# Fitting a minibinder to a tRNA methyltransferase

The surface this minibinder covers on tRNA (guanine-N(7)-)-methyltransferase, from the Terrabacteria group, includes a helix bearing both nonpolar and acidic side chains, nearby strand residues, and a loop with accessible backbone groups.

Target sequence: MSIRTYKPRRGRVTPRQAAALDLRDGLLIDMDDAGFTLEGEWGGLPVIMEIGFGTGAATVEMAQQRLDLGLLAIDVHTPGIGDLLHRVRAAGLTNVRVMEADALEVLRAMIPEGSLAGYRLYFPDPWPKARHHKRRLVTPEHATLLGTRAKPSATWDLATDWAPYAEQMLDVLDAHPMWEGGVIARPSERPITRFEQTALDQGRAITDLRYVRTAD

Starting binder sequence: MSRRERKRKRRRRELILMLFKQEMIQILKVVVKEMKEEGGVDEEEVREKLKKRAEEFIGQFDSIDEEELRQAKKIENDVFDSYMEEWRSR

Backbone model:
């Protein structure tokens, strides 16, 4: 007789999420996979890295719109990773790969220079308190790292509902030699998620930015 | 102050004011929709809610100079007038 306890010690995930995480079909890539290459996973498709994807509903919708792109989705939130894995499999998508990892470590350790076609950074944690701003993804040093892994003309798409972070994104990226761009109108390919709808219902402005990797 | 520093300061002002305008428009949509669902739109109450939100937005930033404040107040008034004029014409 198999007995499932009501409260597993690491049970921050639902049964569906746990099943998705446990299935070893190559969709979830380990950070230490010595055999990982962009060519091996996507066969020469241009690859976009999405950093932070929540539950993955927007990720799946965007992936279905562009089967001609490889999508490497990276987050540290285990329940959201389980949700995305479930959604990708349910949709039958073959152009998505998922990592439970720190995206900056992935970039340093696993991504060749000049290899990515772009980045998506949608609604990153804004860390409003000044003492926490070092936790923000968008910094001059991180913009350099992302720039080294990006092809010339690669795109970096950003969205935030926190106006001071939009200010920092613009300040950092407009001053950065590897990136050119600015504020754009909402791109049609980015779906409105439950998170974004909540922000809109609270009367918050949403800022979209697009930067392009300069030719060196 | 260098030319490059002046350009960054001008761009920062433009961004803050653009975001301010967007948030004023968004809160008007939310407030008017909520009031309509509650039985009717009271323009004086809409103006007071807009004013409160404008003050909250400005307070998010560590520094806002006097020119930015003047321009933000003009935007607040212009957005209110334009939005409510369109609303009345429906």
């Amino acid at each position: 007789m198999s007995i499932r306890t009501y409260k597993p010690r690491r049970g921050r995930v639902t049964p569906r999420q746990a099943a998705a995480l446990d299935l070893r079909d190559g969709l979830l890539i380990d950070m230490d996979d010595a055999g990982f290459t962009l060519e091996g996973e996507w066969g020469g498709l241009p690859v976009i890295m999405e950093i932070g994807f929540g539950t993955g509903a927007a990720t799946v919708e965007m992936a279905q719109q562009r089967l001609d792109l490889g999508l490497l989705a990276i987050d540290v939130h285990t329940p959201g990773i389980g949700d995305l894995l479930h959604r990708v499999r349910a949709a039958g998508l073959t152009n998505v790969r998922v990592m439970e990892a720190d995206a900056l470590e992935v970039l340093r350790a696993m991504i060749p220079e000049g290899s990515l076609a772009g980045y998506r950074l949608y609604f990153p944690d804004p860390w409003p308190k000044a003492r926490h701003h070092k936790r923000r993804l968008v910094t001059p040093e991180h913009a350099t790292l992302l720039g080294t892994r990006a092809k010339p003309s690669a795109t970096w798409d950003l969205a935030t509902d926190w106006a001071p972070y939009a200010e920092q994104m613009l300040d950092v990226l407009d001053a950065h030699p590897m990136w050119e761009g600015g504020v754009i109108a909402r791109p049609s390919e980015r779906p409105i998620t439950r998170f974004e709808q909540t922000a809109l219902d609270q009367g918050r402005a949403i800022t979209d930015l697009r930067y392009v990797r300069t030719a060196d | 102050m260098s030319r490059r520093e002046r350009k960054r300061k001008r761009r920062r002002r433009e961004l803050i004011l653009m975001l301010f305008k967007q948030e004023m428009i968004q809160i008007l949509k939310v407030v008017v929709k909520e009031m309509k669902e509650e039985g009717g739109v009271d323009e004086e109450e809409v103006r007071e809610k807009l004013k409160k939100r404008a003050e909250e937005f400005i307070g998010q930033f560590d520094s806002i100079d006097e020119e930015e404040l003047r321009q933000a107040k003009k935007i607040e008034n212009d957005v209110f007038d334009s939005y409510m004029e369109e609303w009345r014409s429906r």

Every structure and effect on binding described here is computed, not measured. The binder has 90 residues, so all higher residue numbers belong to the target.

## Round 1: Q to Y at position 22, F to V at position 61

Problem: What follows from adding one ring and removing another?

Solution: The modelled interface deteriorates. Q22 only grazed the target, while F61, in a binder loop, rested against A163, P164 and E167. The variant cannot be placed reliably, and neither substitution can be blamed alone.

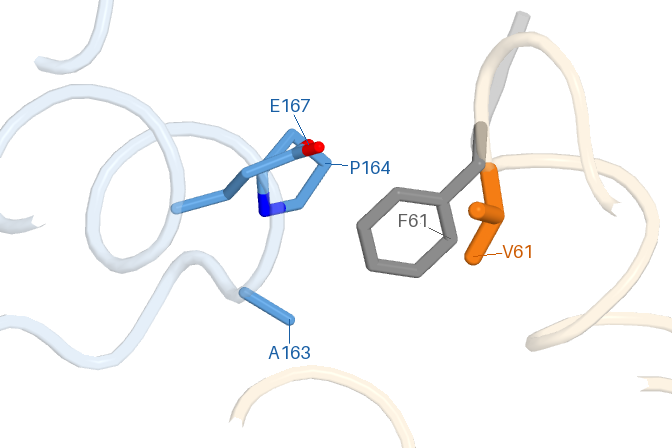
F to V at position 61, overlaid on the earlier pose, with the old side chain gray, the new orange, and target A163, P164 and E167 blue. Here and below, any dashes link polar atoms that lie close in one sampled model; the text counts only contacts that most of the models share.

## Round 2: V to S at position 30

Problem: Does a small polar residue suit this first-helix position?

Solution: The modelled interaction holds about steady. Serine gives up valine's contact with target D201 while other contacts shift, suggesting that this one is dispensable. V30 stays.

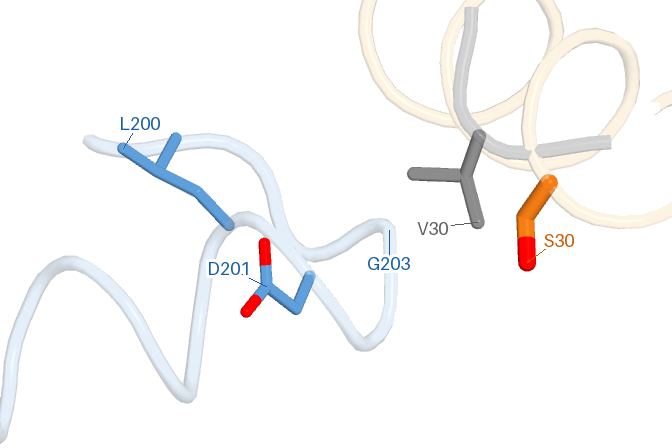
V to S at position 30, with target L200, D201 and G203.

## Round 3: E to K at position 23

Problem: What does reversing this first-helix charge do?

Solution: The modelled interaction gets weaker. E23 lay against target G203 and R204 and hydrogen-bonded to the A205 backbone. Lysine cannot accept hydrogen bonds, a possible cause, though its placement is uncertain.

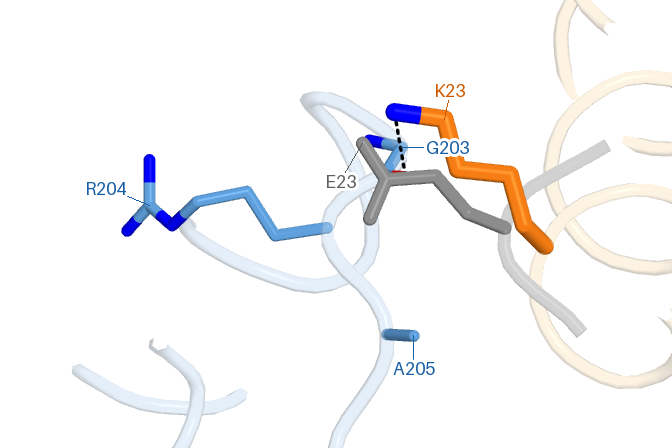
E to K at position 23, with target G203, R204 and A205.

## Round 4: E to D at position 23, F to M at position 61

Problem: How do two conservative substitutions fare together?

Solution: The modelled interface deteriorates, and no dependable arrangement emerges. Aspartate may fall short of the target backbone, or methionine may fit less well than the ring; their effects cannot be separated.

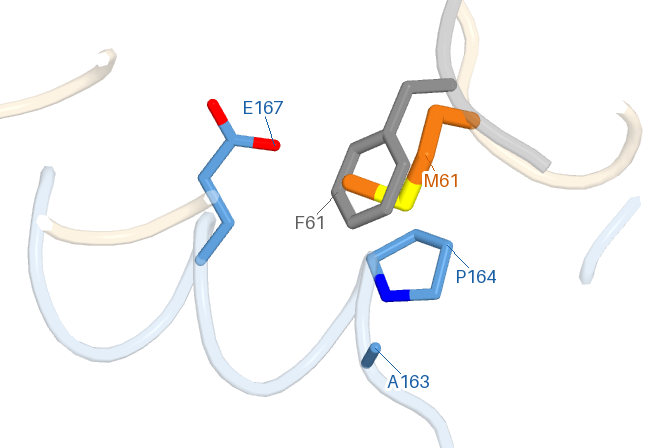
F to M at position 61, with target A163, P164 and E167.

## Round 5: L to E at position 19

Problem: What happens when an acid replaces this first-helix leucine?

Solution: A weaker modelled interaction results. L19 sat against target A163 and T207. The variant's geometry is unclear, but burying a charge there is probably costly.

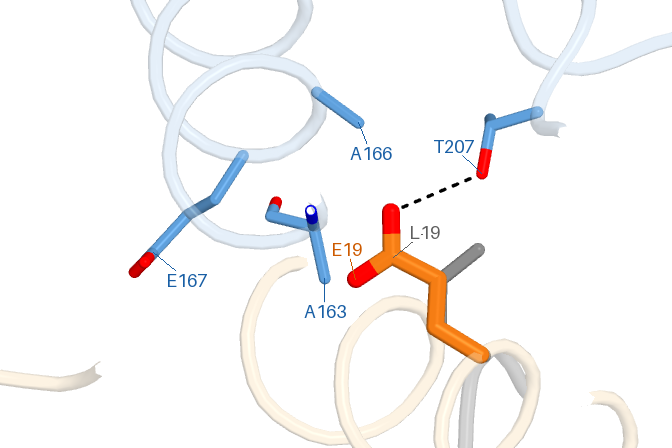
L to E at position 19, with target A163, A166, E167 and T207.

## Round 6: E to Q at position 23

Problem: What if the charge goes but the length stays?

Solution: The modelled interface improves greatly. Q23 hydrogen-bonds to the target backbone at G203 as well as A205, plausibly because an amide both donates and accepts. Binder L19 also gains contact with A166 and E167, and Q26 with R204. This becomes the best design so far.

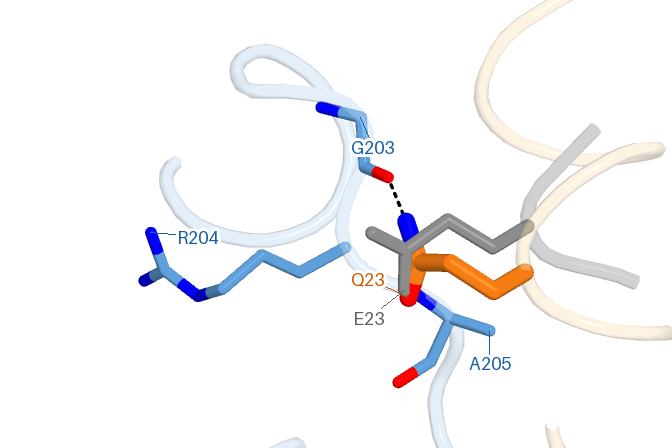
E to Q at position 23, with target G203, R204 and A205.

## Round 7: I to N at position 16

Problem: How does an amide compare with this first-helix isoleucine?

Solution: The modelled interaction gets weaker. Both residues touch target E167, and asparagine even adds a hydrogen bond to it, so the contacts do not explain the decline.

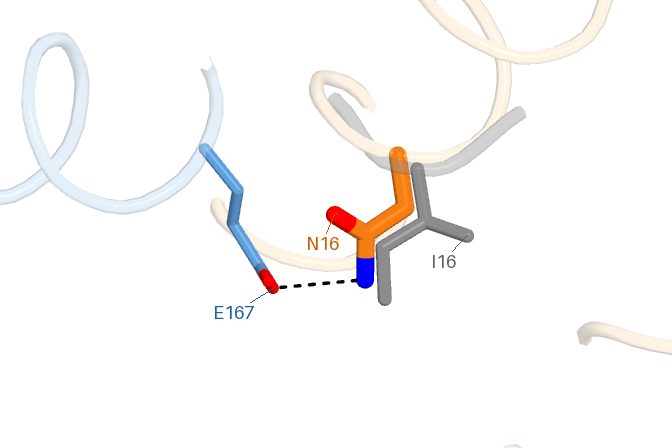
I to N at position 16, with target E167.

## Round 8: L to I at position 19, I to Y at position 27

Problem: What comes of moving a branch and adding a ring on the first helix?

Solution: Together they improve the modelled interface, and both are carried forward. Y27 leans on target G203, which isoleucine only brushed. I19 keeps A163 and T207 but loses A166 and E167, and binder Q23 loses both backbone hydrogen bonds. Neither substitution earns the credit alone.

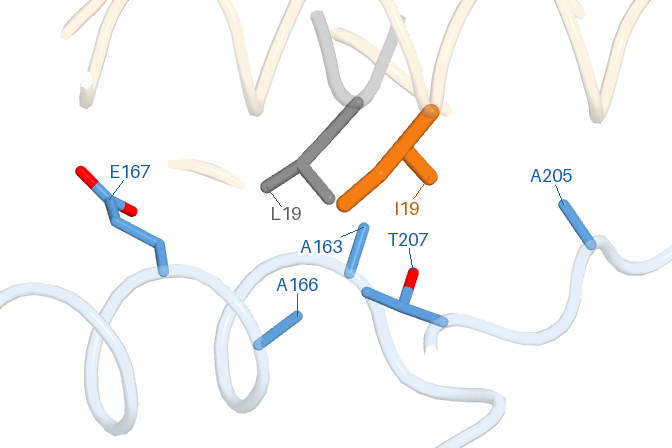
L to I at position 19, with target A163, A166, E167, A205 and T207.

## Round 9: I to E at position 19

Problem: How does glutamate fare in this new setting?

Solution: The modelled interaction gets much weaker, with no trustworthy placement. As in round 5, the patch at target A163 and T207 appears to prefer a nonpolar partner.

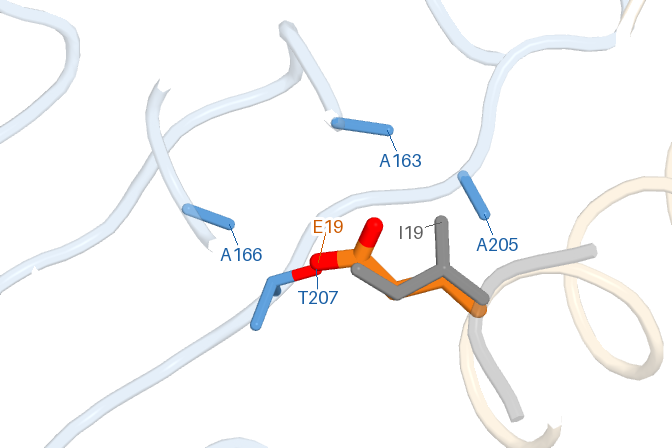
I to E at position 19, with target A163, A166, A205 and T207.

## Round 10: R to Y at position 53

Problem: What does trading this second-helix arginine for a ring do?

Solution: The modelled interface deteriorates sharply. R53 hydrogen-bonded to the backbone of target Q202 and G203; tyrosine bonds only to G203. Arginine's several donors probably suit these neighboring carbonyls better than one hydroxyl.

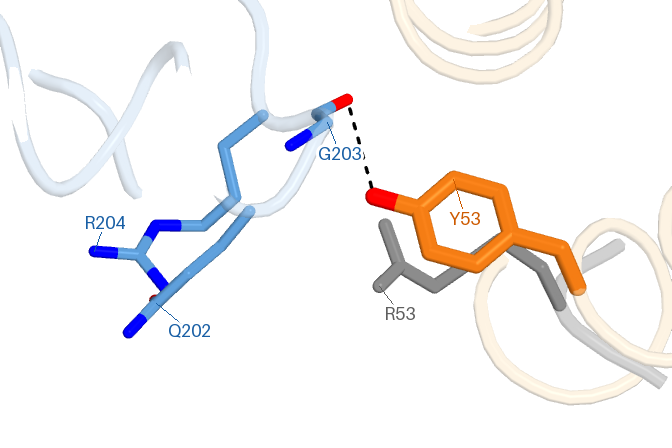
R to Y at position 53, with target Q202, G203 and R204.

## Round 11: Q to A at position 23

Problem: What if this side chain shrinks to a methyl group?

Solution: Trimming it weakens the modelled interaction. Q23 rested on target R204, whereas alanine only skims G203 and A205, suggesting that reach matters. Binder L15 also loses A166.

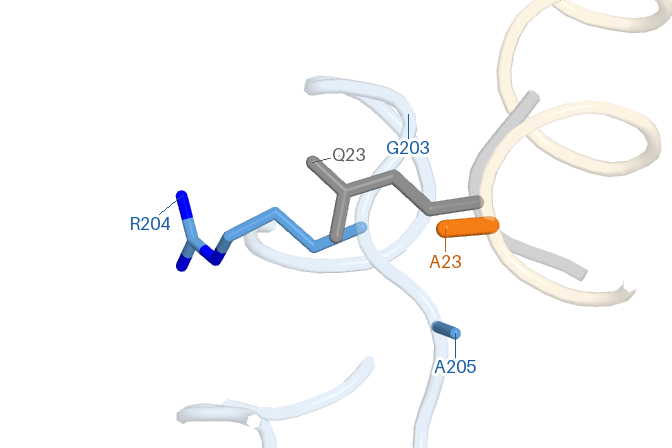
Q to A at position 23, with target G203, R204 and A205.

## Round 12: L to W at position 15

Problem: How does this first-helix position respond to extra bulk?

Solution: The modelled interface deteriorates greatly. Leucine touched target A166 and L170; tryptophan meets L170, D171 and D174. Binder R11, I19 and Y27 each lose a contact, so the large ring may displace the helix.

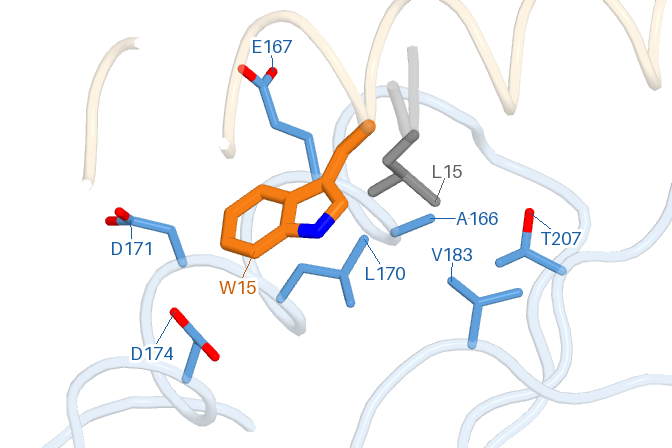
L to W at position 15, with target residues including A166, L170, D171 and D174.

## Round 13: R to Y at position 11

Problem: What follows when tyrosine replaces this first-helix charge?

Solution: The modelled interaction becomes far weaker. R11 formed a salt bridge with target D174 and a hydrogen bond to the G181 backbone. Tyrosine finds no lasting partner, and binder L15, M18 and I19 lose contacts, suggesting that arginine anchors the helix.

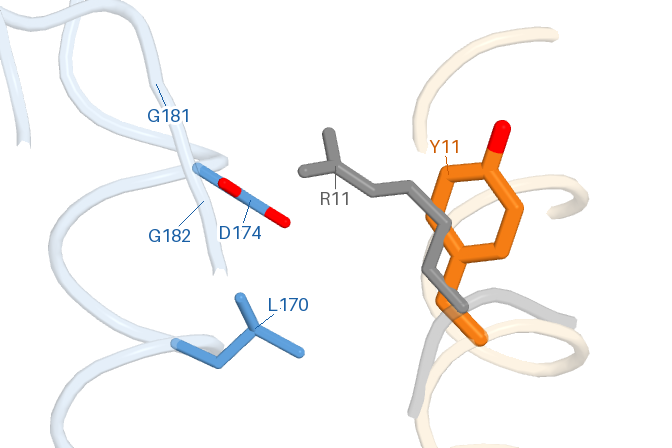
R to Y at position 11, with target L170, D174, G181 and G182.

## Round 14: Q to E at position 23

Problem: What does glutamate do now, alongside I19 and Y27?

Solution: The modelled interaction gets stronger, making this the best design so far. E23 keeps the contact with target R204 and restores the A205 backbone hydrogen bond lost in round 8. The preference from round 6 reverses, perhaps because the surroundings decide which residue bonds better to the backbone.

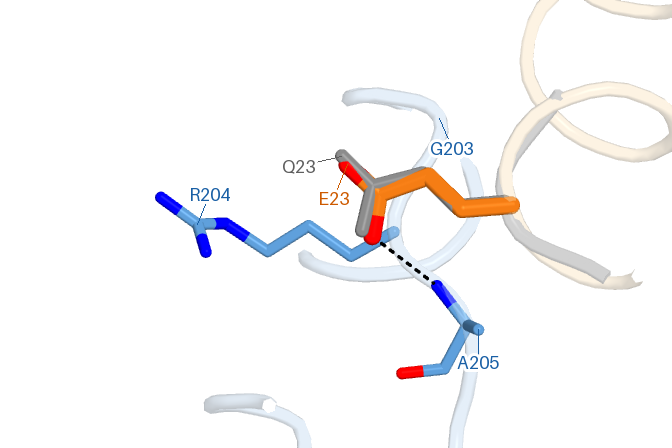
Q to E at position 23, with target G203, R204 and A205.

## Round 15: F to R at position 57, F to L at position 61

Problem: What comes of replacing both rings?

Solution: The modelled interface deteriorates severely, leaving the binder's position uncertain. F57, on the second helix, shared target A163 with F61, which also covered P164 and E167. Lost aromatic packing is a plausible cause, though either substitution could be responsible.

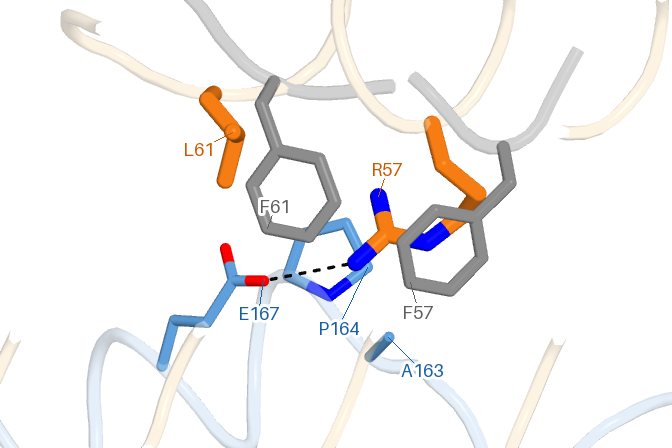
F to R at position 57 and F to L at position 61, with target A163, P164 and E167.

## Round 16: R to H at position 8

Problem: How does histidine fare early in the first helix?

Solution: The modelled interaction is essentially unchanged, so R8 stays. Histidine touches and hydrogen-bonds to target D171, which arginine scarcely reached. An added hydrogen bond need not bring a predicted gain.

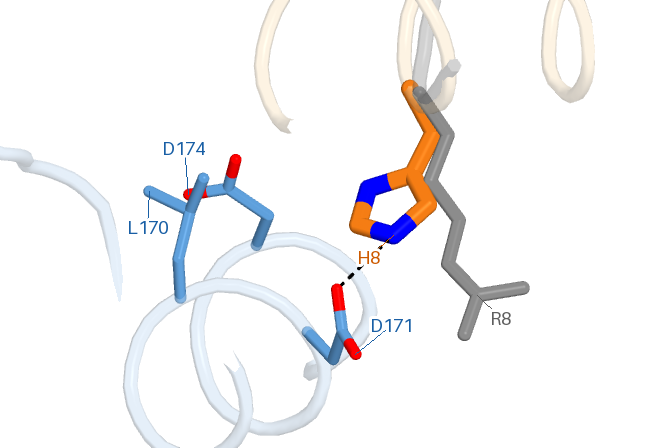
R to H at position 8, with target L170, D171 and D174.

## Round 17: R to V at position 53

Problem: What does a short nonpolar residue do here?

Solution: The modelled interaction gets much weaker. Valine makes no stable target contact, forfeiting the backbone hydrogen bonds to Q202 and G203. With round 10, this suggests that bridging both matters.

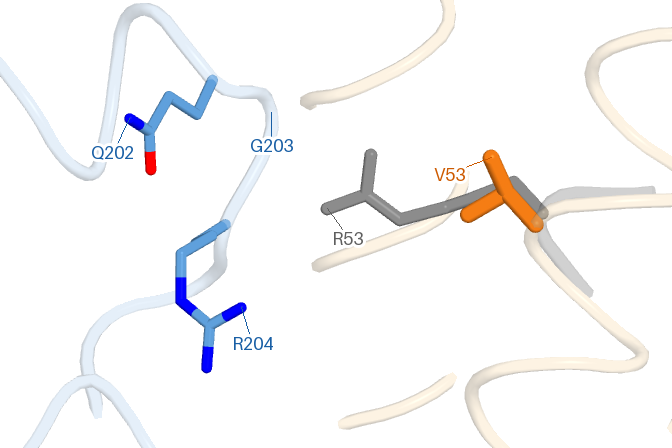
R to V at position 53, with target Q202, G203 and R204.

## What this target wants from a binder

The best design overall comes from round 14. It differs from the start only by I19 and Y27, yet its modelled interaction is far stronger and its interface is confidently predicted.

Final binder sequence: MSRRERKRKRRRRELILMIFKQEMIQYLKVVVKEMKEEGGVDEEEVREKLKKRAEEFIGQFDSIDEEELRQAKKIENDVFDSYMEEWRSR

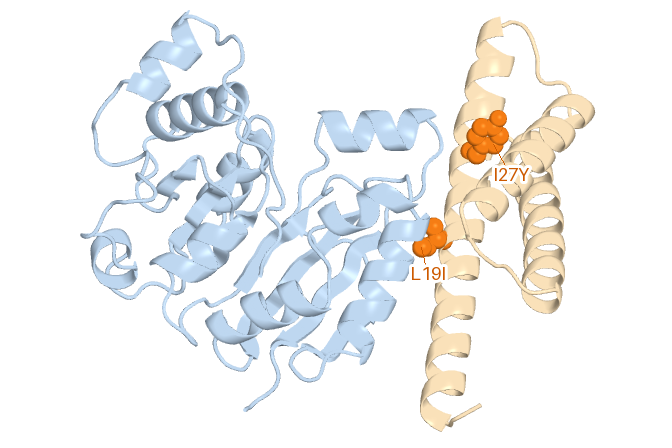
The final complex, with the target pale blue, the binder pale orange, and side chains that differ from the start as orange spheres.

The predictions favor a nonpolar center on the binder: leucine at 15 against target L170, isoleucine or leucine at 19 against A163 and T207, and phenylalanines at 57 and 61 around A163, although those rings are changed only in paired substitutions.

Around that center, they favor arginine at 11 for target D174 and G181, and at 53 for the Q202 and G203 backbone. Position 23 does best with glutamate or glutamine, depending on its neighbors, and Y27 is favored in company with I19.

They argue against an acid at 19, tryptophan at 15, asparagine at 16, lysine or alanine at 23, and giving up either anchoring arginine. Positions 8 and 30 tolerate the substitutions tried.